The target, a DUF1997 domain-containing protein from Chloroflexota: MITLNGTIQRKFYFPADLLTTLIYFSDLSRVTYLLPHISVIEAYSSDRVRIRYQTVELGAYTINIICDLDSVTDLDKHEIIIVPLSDCSEVTPEATLNATTAYGYYTSTARLFPEEDGTGIDYHFEFKSSLLRPRGLRMMPKRVIDRIAQSISLGRVEEIAEGFMENAIEAFDDWRADQPRDLVEQWLAARGREPVDAQGRRLK

The starting design, an 84-residue minibinder: PTEKEKLVMTLFLAVPQLAAPRIERALDQGDMKQLAKVMQQIAYRNEEVEERVAAAKGSVEETEKEVLKWIKEQAAKNAAADKQ

Co-folded model of the target and the binder:
Amino acid sequence: MITLNGTIQRKFYFPADLLTTLIYFSDLSRVTYLLPHISVIEAYSSDRVRIRYQTVELGAYTINIICDLDSVTDLDKHEIIIVPLSDCSEVTPEATLNATTAYGYYTSTARLFPEEDGTGIDYHFEFKSSLLRPRGLRMMPKRVIDRIAQSISLGRVEEIAEGFMENAIEAFDDWRADQPRDLVEQWLAARGREPVDAQGRRLK
Amino acid sequence: PTEKEKLVMTLFLAVPQLAAPRIERALDQGDMKQLAKVMQQIAYRNEEVEERVAAAKGSVEETEKEVLKWIKEQAAKNAAADKQ
């Protein structure tokens, strides 16, 4: 077994007001589309999906991690939280000669705060998984496998977080142009909420 | 399994252990290119073994089981002989 743990904390700047940014990132299908190395296996609902994270490590070893995600947006705290979804179909760990597939647990928190012309995002991401060794590596000494896993894990976590934000910024203008000019007002009205200023403060 | 199949499967099981000193040296030196090269060579060997087993109309998994069984039987015979 190979144990993977990864965590990252990053601050990002997003070029939109706080509530527009919150709306943009609250859509789980958009989040999964923008994540590097992610594909959607099944969309249970607009806020609940099963995804596959797939990479080829060291140019030769395919790693597949399946996660079930539940997205929750807290309008009052200006937070978007993604947590593991329970009661999903079981995924049995399996391995081939040069590949391994396992289930993983992903958690993230994005906290939004106003910054002059846009939004600051305090992003925390964490995941855990346990993998069977690829069968072609069964006789590799455990110490050596663990050192290999450690040497490549941190770079992947950083790549995911930075790549996600780069993709999100790049895709934003096209998305915003397809939205109504009063996007925030409509979004709040649909949730029975009062209008707020650009810093998320009530105007009433 | 044929003598070629047994030899190929024996090399397949042993190659990661034989490569471990090279891998550790690359890790000690922070040489990720050398690490990837060695690990790719292992993966290529694994694929070659799988192709050869498939061409012989055998499954890699069943051939692997037979080779491991044969190795275990040889170890038991050697242990019994040593106790006499």
């Amino acid at each position: 077994m190979i144990t993977l743990n990864g965590t990252i904390q990053r601050k990002f700047y997003f070029p939109a007001d706080l509530l527009t940014t919150l709306i943009y990132f609250s859509d789980l299908s958009r989040v999964t589309y923008l994540l590097p190395h992610i594909s959607v296996i099944e969309a249970y609902s607009s806020d609940r999906v099963r995804i596959r994270y797939q990479t080829v490590e060291l140019g030769a070893y395919t790693i597949n991690i399946i996660c079930d995600l539940d997205s929750v947006t807290d309008l009052d705290k200006h937070e978007i939280i993604i947590v593991p979804l329970s009661d999903c179909s079981e995924v049995t760990p399996e391995a081939t000669l040069n590949a391994t597939t396992a289930y993983g647990y992903y958690t993230s928190t994005a906290r939004l705060f106003p910054e002059e012309d846009g939004t600051g995002i305090d992003y925390h991401f964490e995941f855990k998984s346990s993998l069977l060794r690829p069968r072609g590596l069964r006789m590799m000494p455990k110490r050596v496998i663990d050192r290999i896993a450690q040497s490549i894990s941190l770079g992947r976590v950083e790549e995911i977080a930075e790549g996600f934000m780069e993709n999100a910024i790049e895709a934003f203008d096209d998305w915003r142009a397809d939205q109504p000019r009063d996007l925030v007002e409509q979004w709040l009205a649909a949730r029975g909420r009062e209008p707020v200023d650009a810093q998320g403060r009530r105007l009433k | 399994p044929t003598e070629k199949e047994k030899l190929v499967m024996t090399l397949f099981l042993a190659v990661p252990q034989l490569a471990a000193p090279r891998i550790e040296r690359a890790l000690d030196q922070g040489d990720m290119k050398q690490l990837a090269k060695v690990m790719q060579q292992i993966a290529y060997r694994n694929e070659e073994v799988e192709e050869r087993v498939a061409a012989a109309k055998g499954s890699v998994e069943e051939t692997e089981k037979e080779v491991l069984k044969w190795i275990k039987e040889q170890a038991a015979k050697n242990a019994a002989a040593d106790k006499q």

The site combines a target helix bearing R143, V144, R147 and I148, the loop from R135 to P141, the stretch from L58 to Y61, and the loop containing L97. Binder helix 1 lies mainly against the target helix and the loop preceding it, while helix 2 covers target L58 to Y61. All structures and outcomes described here are computed, not measured.

## Design 1: position 72

The substitution is K to E at position 72, in binder helix 3, where the lysine makes no lasting target contact. Computed against the starting design, the change is positive for binding.

E72 also stays clear of the target. Elsewhere, binder F12 gains packing and E50 a salt bridge with target R135, while binder A43 loses its backbone hydrogen bond to target Y61. Any benefit is presumably indirect. This becomes the working design.

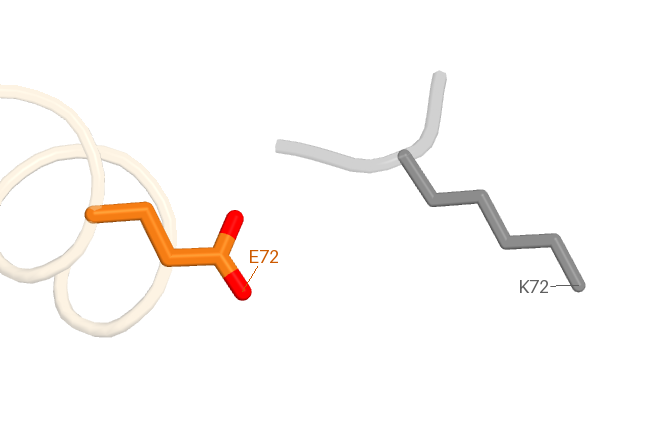
K to E at position 72, with the old binder overlaid on the new pose, the old side chain gray and the new orange; target residues, blue in close-ups, are too distant to appear. Throughout, dashed lines are the polar contacts of just the one model drawn; the discussion ignores those that don't recur across predictions.

## Design 2: position 34

Q to R at position 34 replaces a helix 2 glutamine with no regular target partner. The variant behaves in prediction as a compromised binder.

The arginine finds no partner either, so the contacts do not explain the loss. Q34 stays.

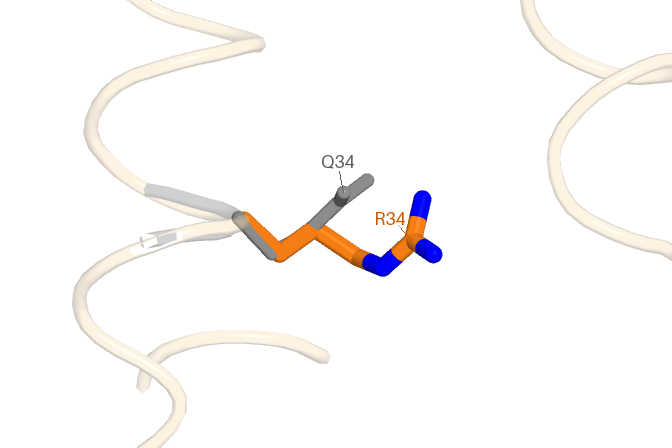
Q to R at position 34, with no target residue near enough to draw.

## Design 3: positions 28 and 35

D to W at position 28 accompanies L to M at position 35. The aspartate, in helix 1, forms a salt bridge with target R147; the leucine, in helix 2, rests against target L58 and I148. Checked in silico, the pair looks like a major downgrade.

M35 keeps the leucine's partners, but W28 has no settled contact, and binder L27 loses target I148. Binder Q40 and A43 gain contacts with target A60 and Y61. The lost charge pair is a plausible cause, although neither substitution is tested alone. Both are dropped.

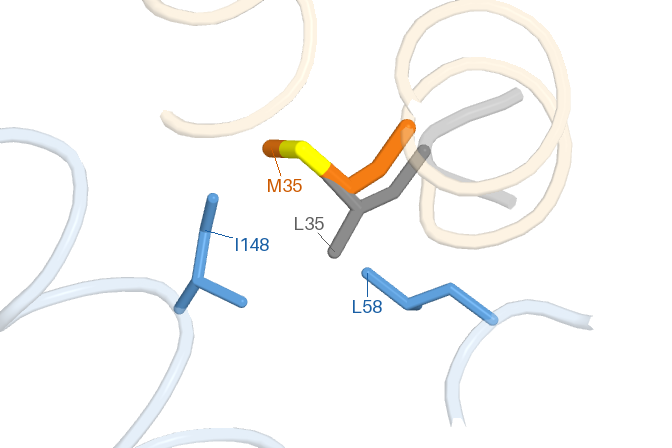
L to M at position 35, beside target L58 and I148.

## Design 4: position 27

L to F at position 27 changes a helix 1 residue lying against target R147 and I148. There is reason to expect that this makes binding much weaker.

The variant cannot be placed reliably on the target, so its contacts are unknown. A rigid ring may be too bulky for the space leucine fills. L27 stays.

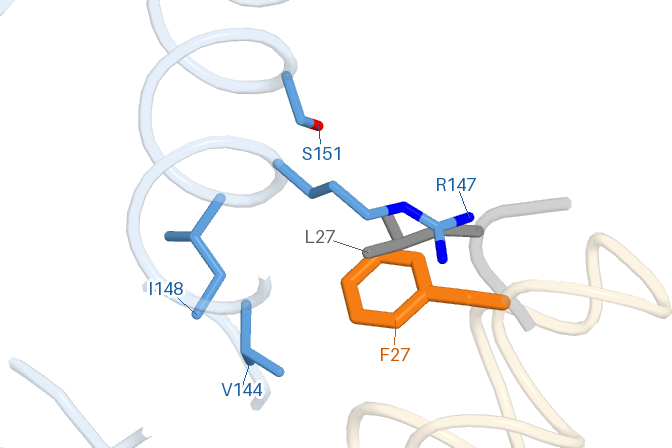
L to F at position 27, with target V144, R147, I148 and S151.

## Design 5: positions 36 and 46

Helix 2 receives A to V at position 36 and N to D at position 46. In the working design, the alanine touches target L58, and the asparagine hydrogen bonds to the backbone of target G136. As long as both substitutions are included, the binder is predicted to fall far short of the working design.

No dependable pose emerges. Valine might crowd target L58, or aspartate, lacking the amide's hydrogen bond donor, might suit the target backbone poorly. The effects cannot be separated, and neither substitution is kept.

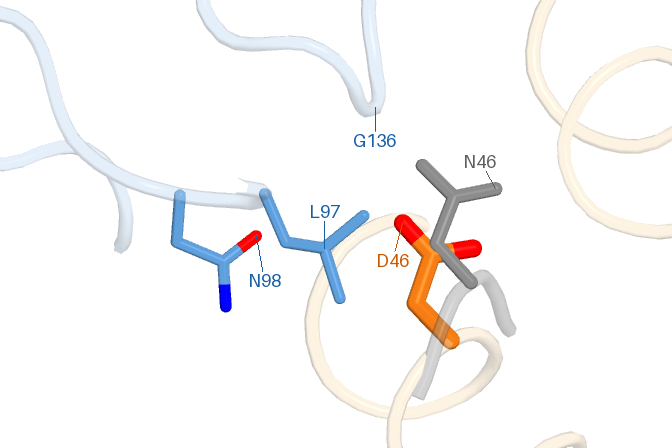
N to D at position 46, with target L97, N98 and G136.

## Design 6: positions 13 and 23

Binder helix 1 is altered by L to G at position 13 and I to V at position 23. The leucine touches target M139, and the isoleucine meets target M140, V144 and I148. The binder's modelled grip is thereby tightened.

G13 only grazes target M139, and V23 retains target V144 and I148. Binder M9 gains a backbone hydrogen bond to target R138, and binder Q17 and A20 settle against target M139 and P141, while binder F12 and M32 lose contacts. Smaller side chains may let the helix reseat itself, though neither substitution can take sole credit. Both enter the working design.

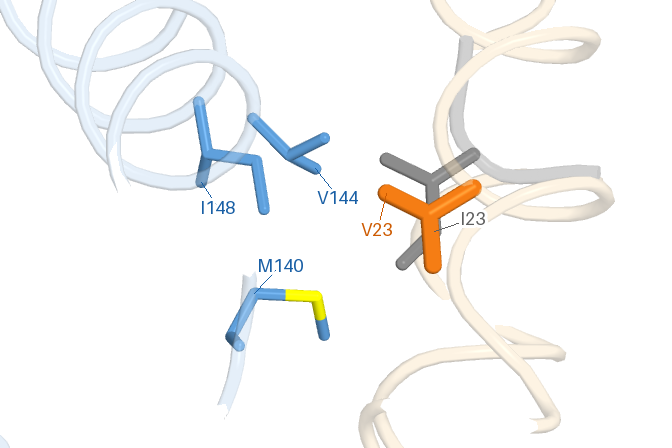
I to V at position 23, with target M140, V144 and I148.

## Design 7: position 36

A to S at position 36 adds a hydroxyl to the residue touching target L58. Computed against the working design, the change is flat for binding.

Serine preserves that packing and hydrogen bonds to the same leucine's backbone. The bond may merely repay the cost of taking the hydroxyl out of water. A36 stays.

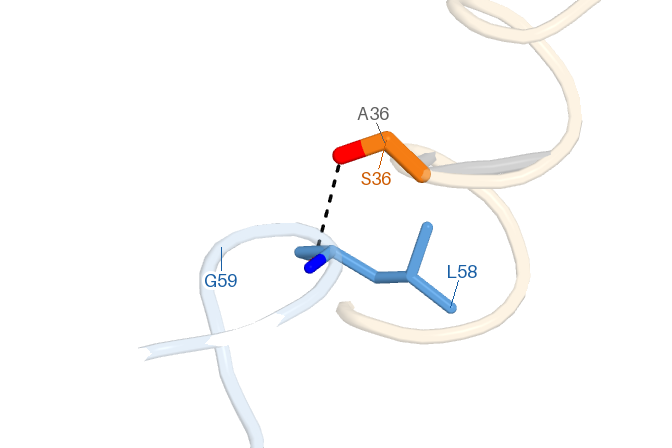
A to S at position 36, beside target L58 and G59.

## Design 8: position 16

P to N at position 16 replaces a helix 1 proline resting on target M139 and M140. The variant behaves in prediction as an improved binder.

N16 hydrogen bonds to the backbone of target G136, M139 and M140, and fits against target L137 and both methionines. Binder Q17 now bonds to the target M139 backbone, and binder F12 regains target R135 and G136, although binder M9 loses its hydrogen bond. The amide probably satisfies exposed backbone groups in the loop, as proline's ring cannot. N16 joins the working design.

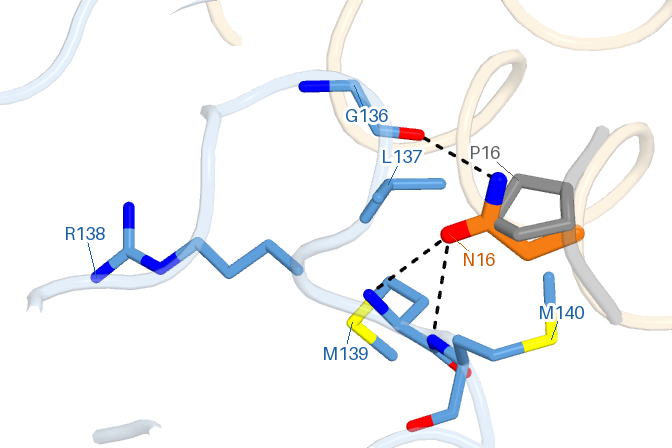
P to N at position 16, with target G136 through M140.

## Design 9: lysine at position 24

E to K at position 24 reverses the charge of a helix 1 residue that forms salt bridges with target R143 and R147 and touches target V144. Checked in silico, it looks like a wash.

K24 sits near the like charge of target R147, while binder L27 gains a backbone hydrogen bond to that arginine. The original bridges may contribute little, perhaps because water screens them. E24 stays.

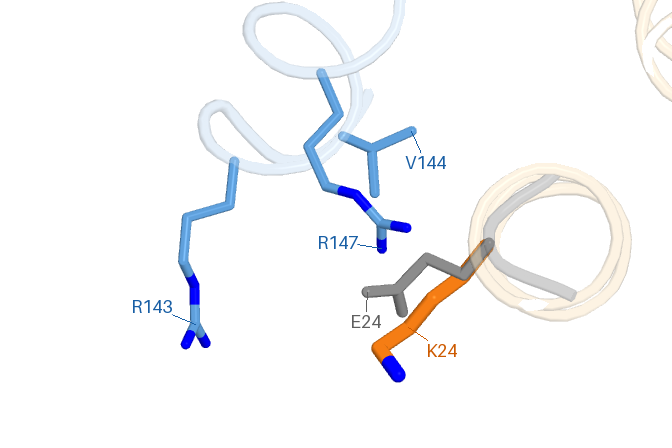
E to K at position 24, with target R143, V144 and R147.

## Design 10: leucine at position 24

E to L at position 24 exchanges the same arginine-paired glutamate for a hydrophobic residue. There is reason to expect binding that is neither stronger nor weaker.

Leucine keeps only the contact with target V144, again suggesting that the charge here is dispensable. The working design is unchanged.

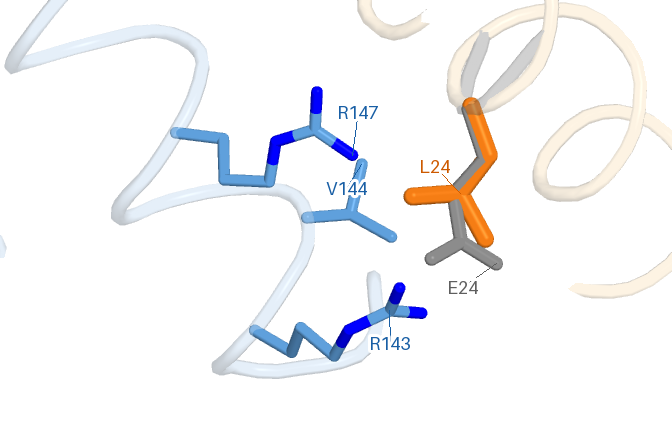
E to L at position 24, with target R143, V144 and R147.

## Design 11: position 13

G to F at position 13 puts a ring where glycine just brushes target M139. With this substitution included, the binder is expected to track the working design closely.

Binder F13 and M9 both lean on target M139, while binder N16 loses target L137. Size here seems to matter little, which hints, without proof, that the valine contributes to the gain in design 6. G13 stays.

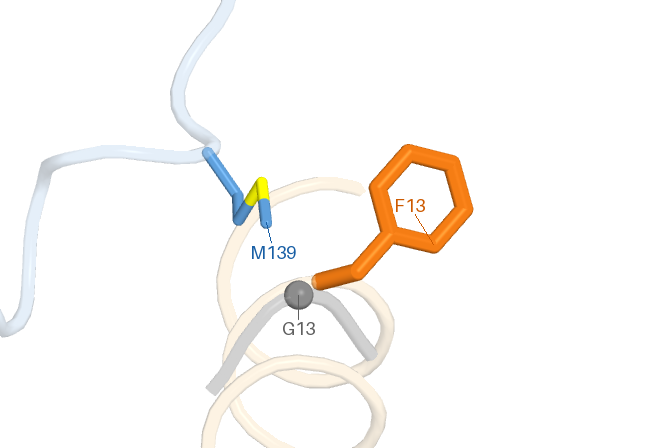
G to F at position 13, beside target M139.

## Design 12: position 16

The binder is altered by N to K at position 16, removing the amide bonded to the backbone of target G136, M139 and M140. Its predicted grip is thereby loosened.

K16 touches only target M140, and binder F12 and Q17 lose contacts with that loop. New contacts with target R143 and R147 apparently do not compensate. Since proline also fares worse than asparagine, the short amide's hydrogen bonds are the likely advantage. N16 stays.

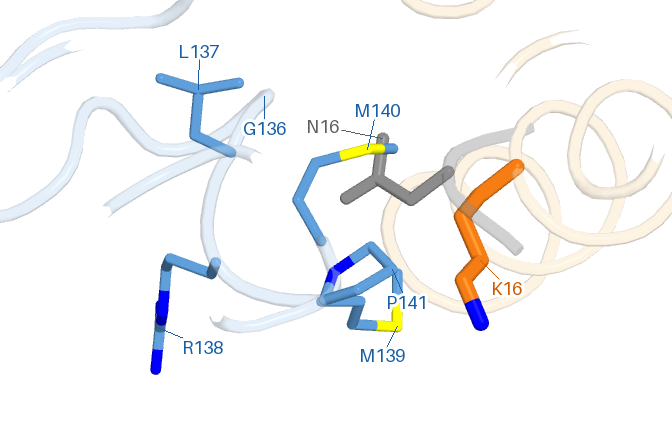
N to K at position 16, with target G136 through P141.

## Design 13: position 50

E to V at position 50 replaces a helix 2 glutamate that touches target L97 and pairs with the charge of target R135. Against the working design, the computed effect on binding is flat.

Valine forfeits the salt bridge and scarcely reaches target L97, so these contacts probably carry little weight. E50 stays.

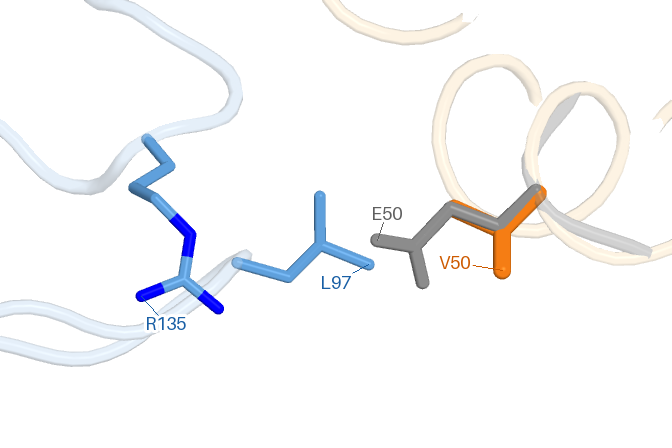
E to V at position 50, with target L97 and R135.

## Design 14: positions 23 and 39

V to K at position 23 comes with M to V at position 39. Binder V23 meets target V144 and I148; binder M39, in helix 2, reaches target L58, Y61, L137 and I148, with a backbone hydrogen bond to the tyrosine. The variant behaves in prediction as a severely compromised binder.

Its placement is too uncertain to assign contacts. Burying a charge among hydrophobic residues could be responsible, as could shortening the methionine that spans the site. Both substitutions are discarded.

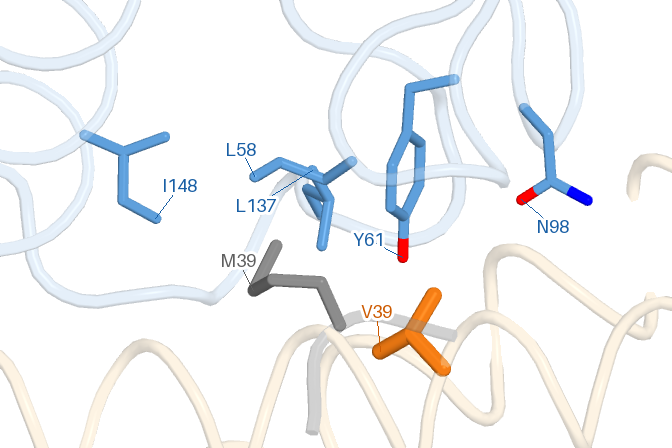
M to V at position 39, overlaid on the earlier design's pose, with target L58, Y61, N98, L137 and I148.

## Design 15: position 43

A to K at position 43 lengthens a helix 2 residue that meets target Y61 through packing and a backbone hydrogen bond. Checked in silico, it looks like an even trade.

K43 lies along target A60 and N98 instead, and binder E47 loses its contact with target L97. The gains and losses may cancel. A43 stays.

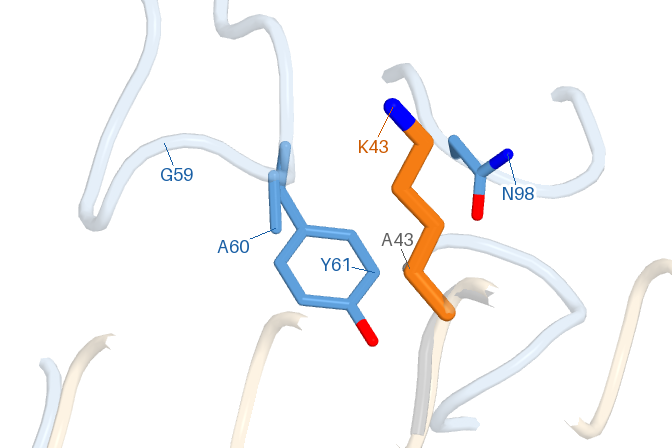
A to K at position 43, with target G59, A60, Y61 and N98.

## What the target wants

The best overall is design 8: PTEKEKLVMTLFGAVNQLAAPRVERALDQGDMKQLAKVMQQIAYRNEEVEERVAAAKGSVEETEKEVLKWIEEQAAKNAAADKQ

It carries G13, N16, V23 and E72, and is predicted to bind far better than the starting design, with a confidently modelled interface.

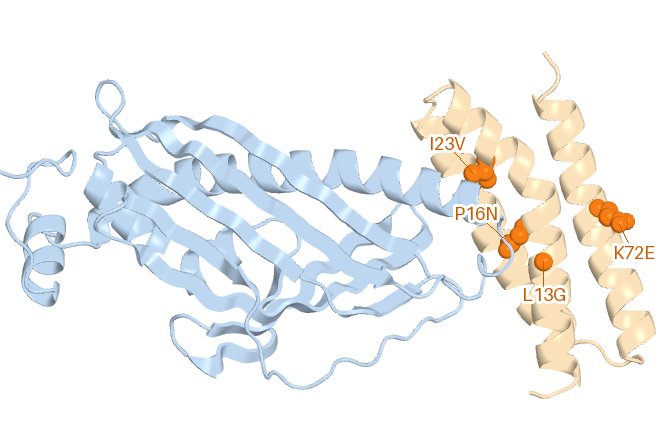
The final complex, with the target pale blue, the binder pale orange and side chains that differ from the start as orange spheres.

The predictions favor asparagine at binder position 16, bonding to the target loop's backbone, over proline or lysine. They also favor hydrophobic, nonaromatic side chains around target I148: leucine at binder position 27 and, on the evidence of paired substitutions, valine at 23 and methionine at 39. Binder D28, facing target R147, and N46, facing target G136, are prudent to keep, though neither is tested alone.

Binder positions 13, 24, 43 and 50 tolerate the alternatives tried, and position 36 accepts serine, so an added contact need not improve predicted binding. The predictions argue against phenylalanine at 27, arginine at 34, and the pairs W28 with M35, V36 with D46, and K23 with V39.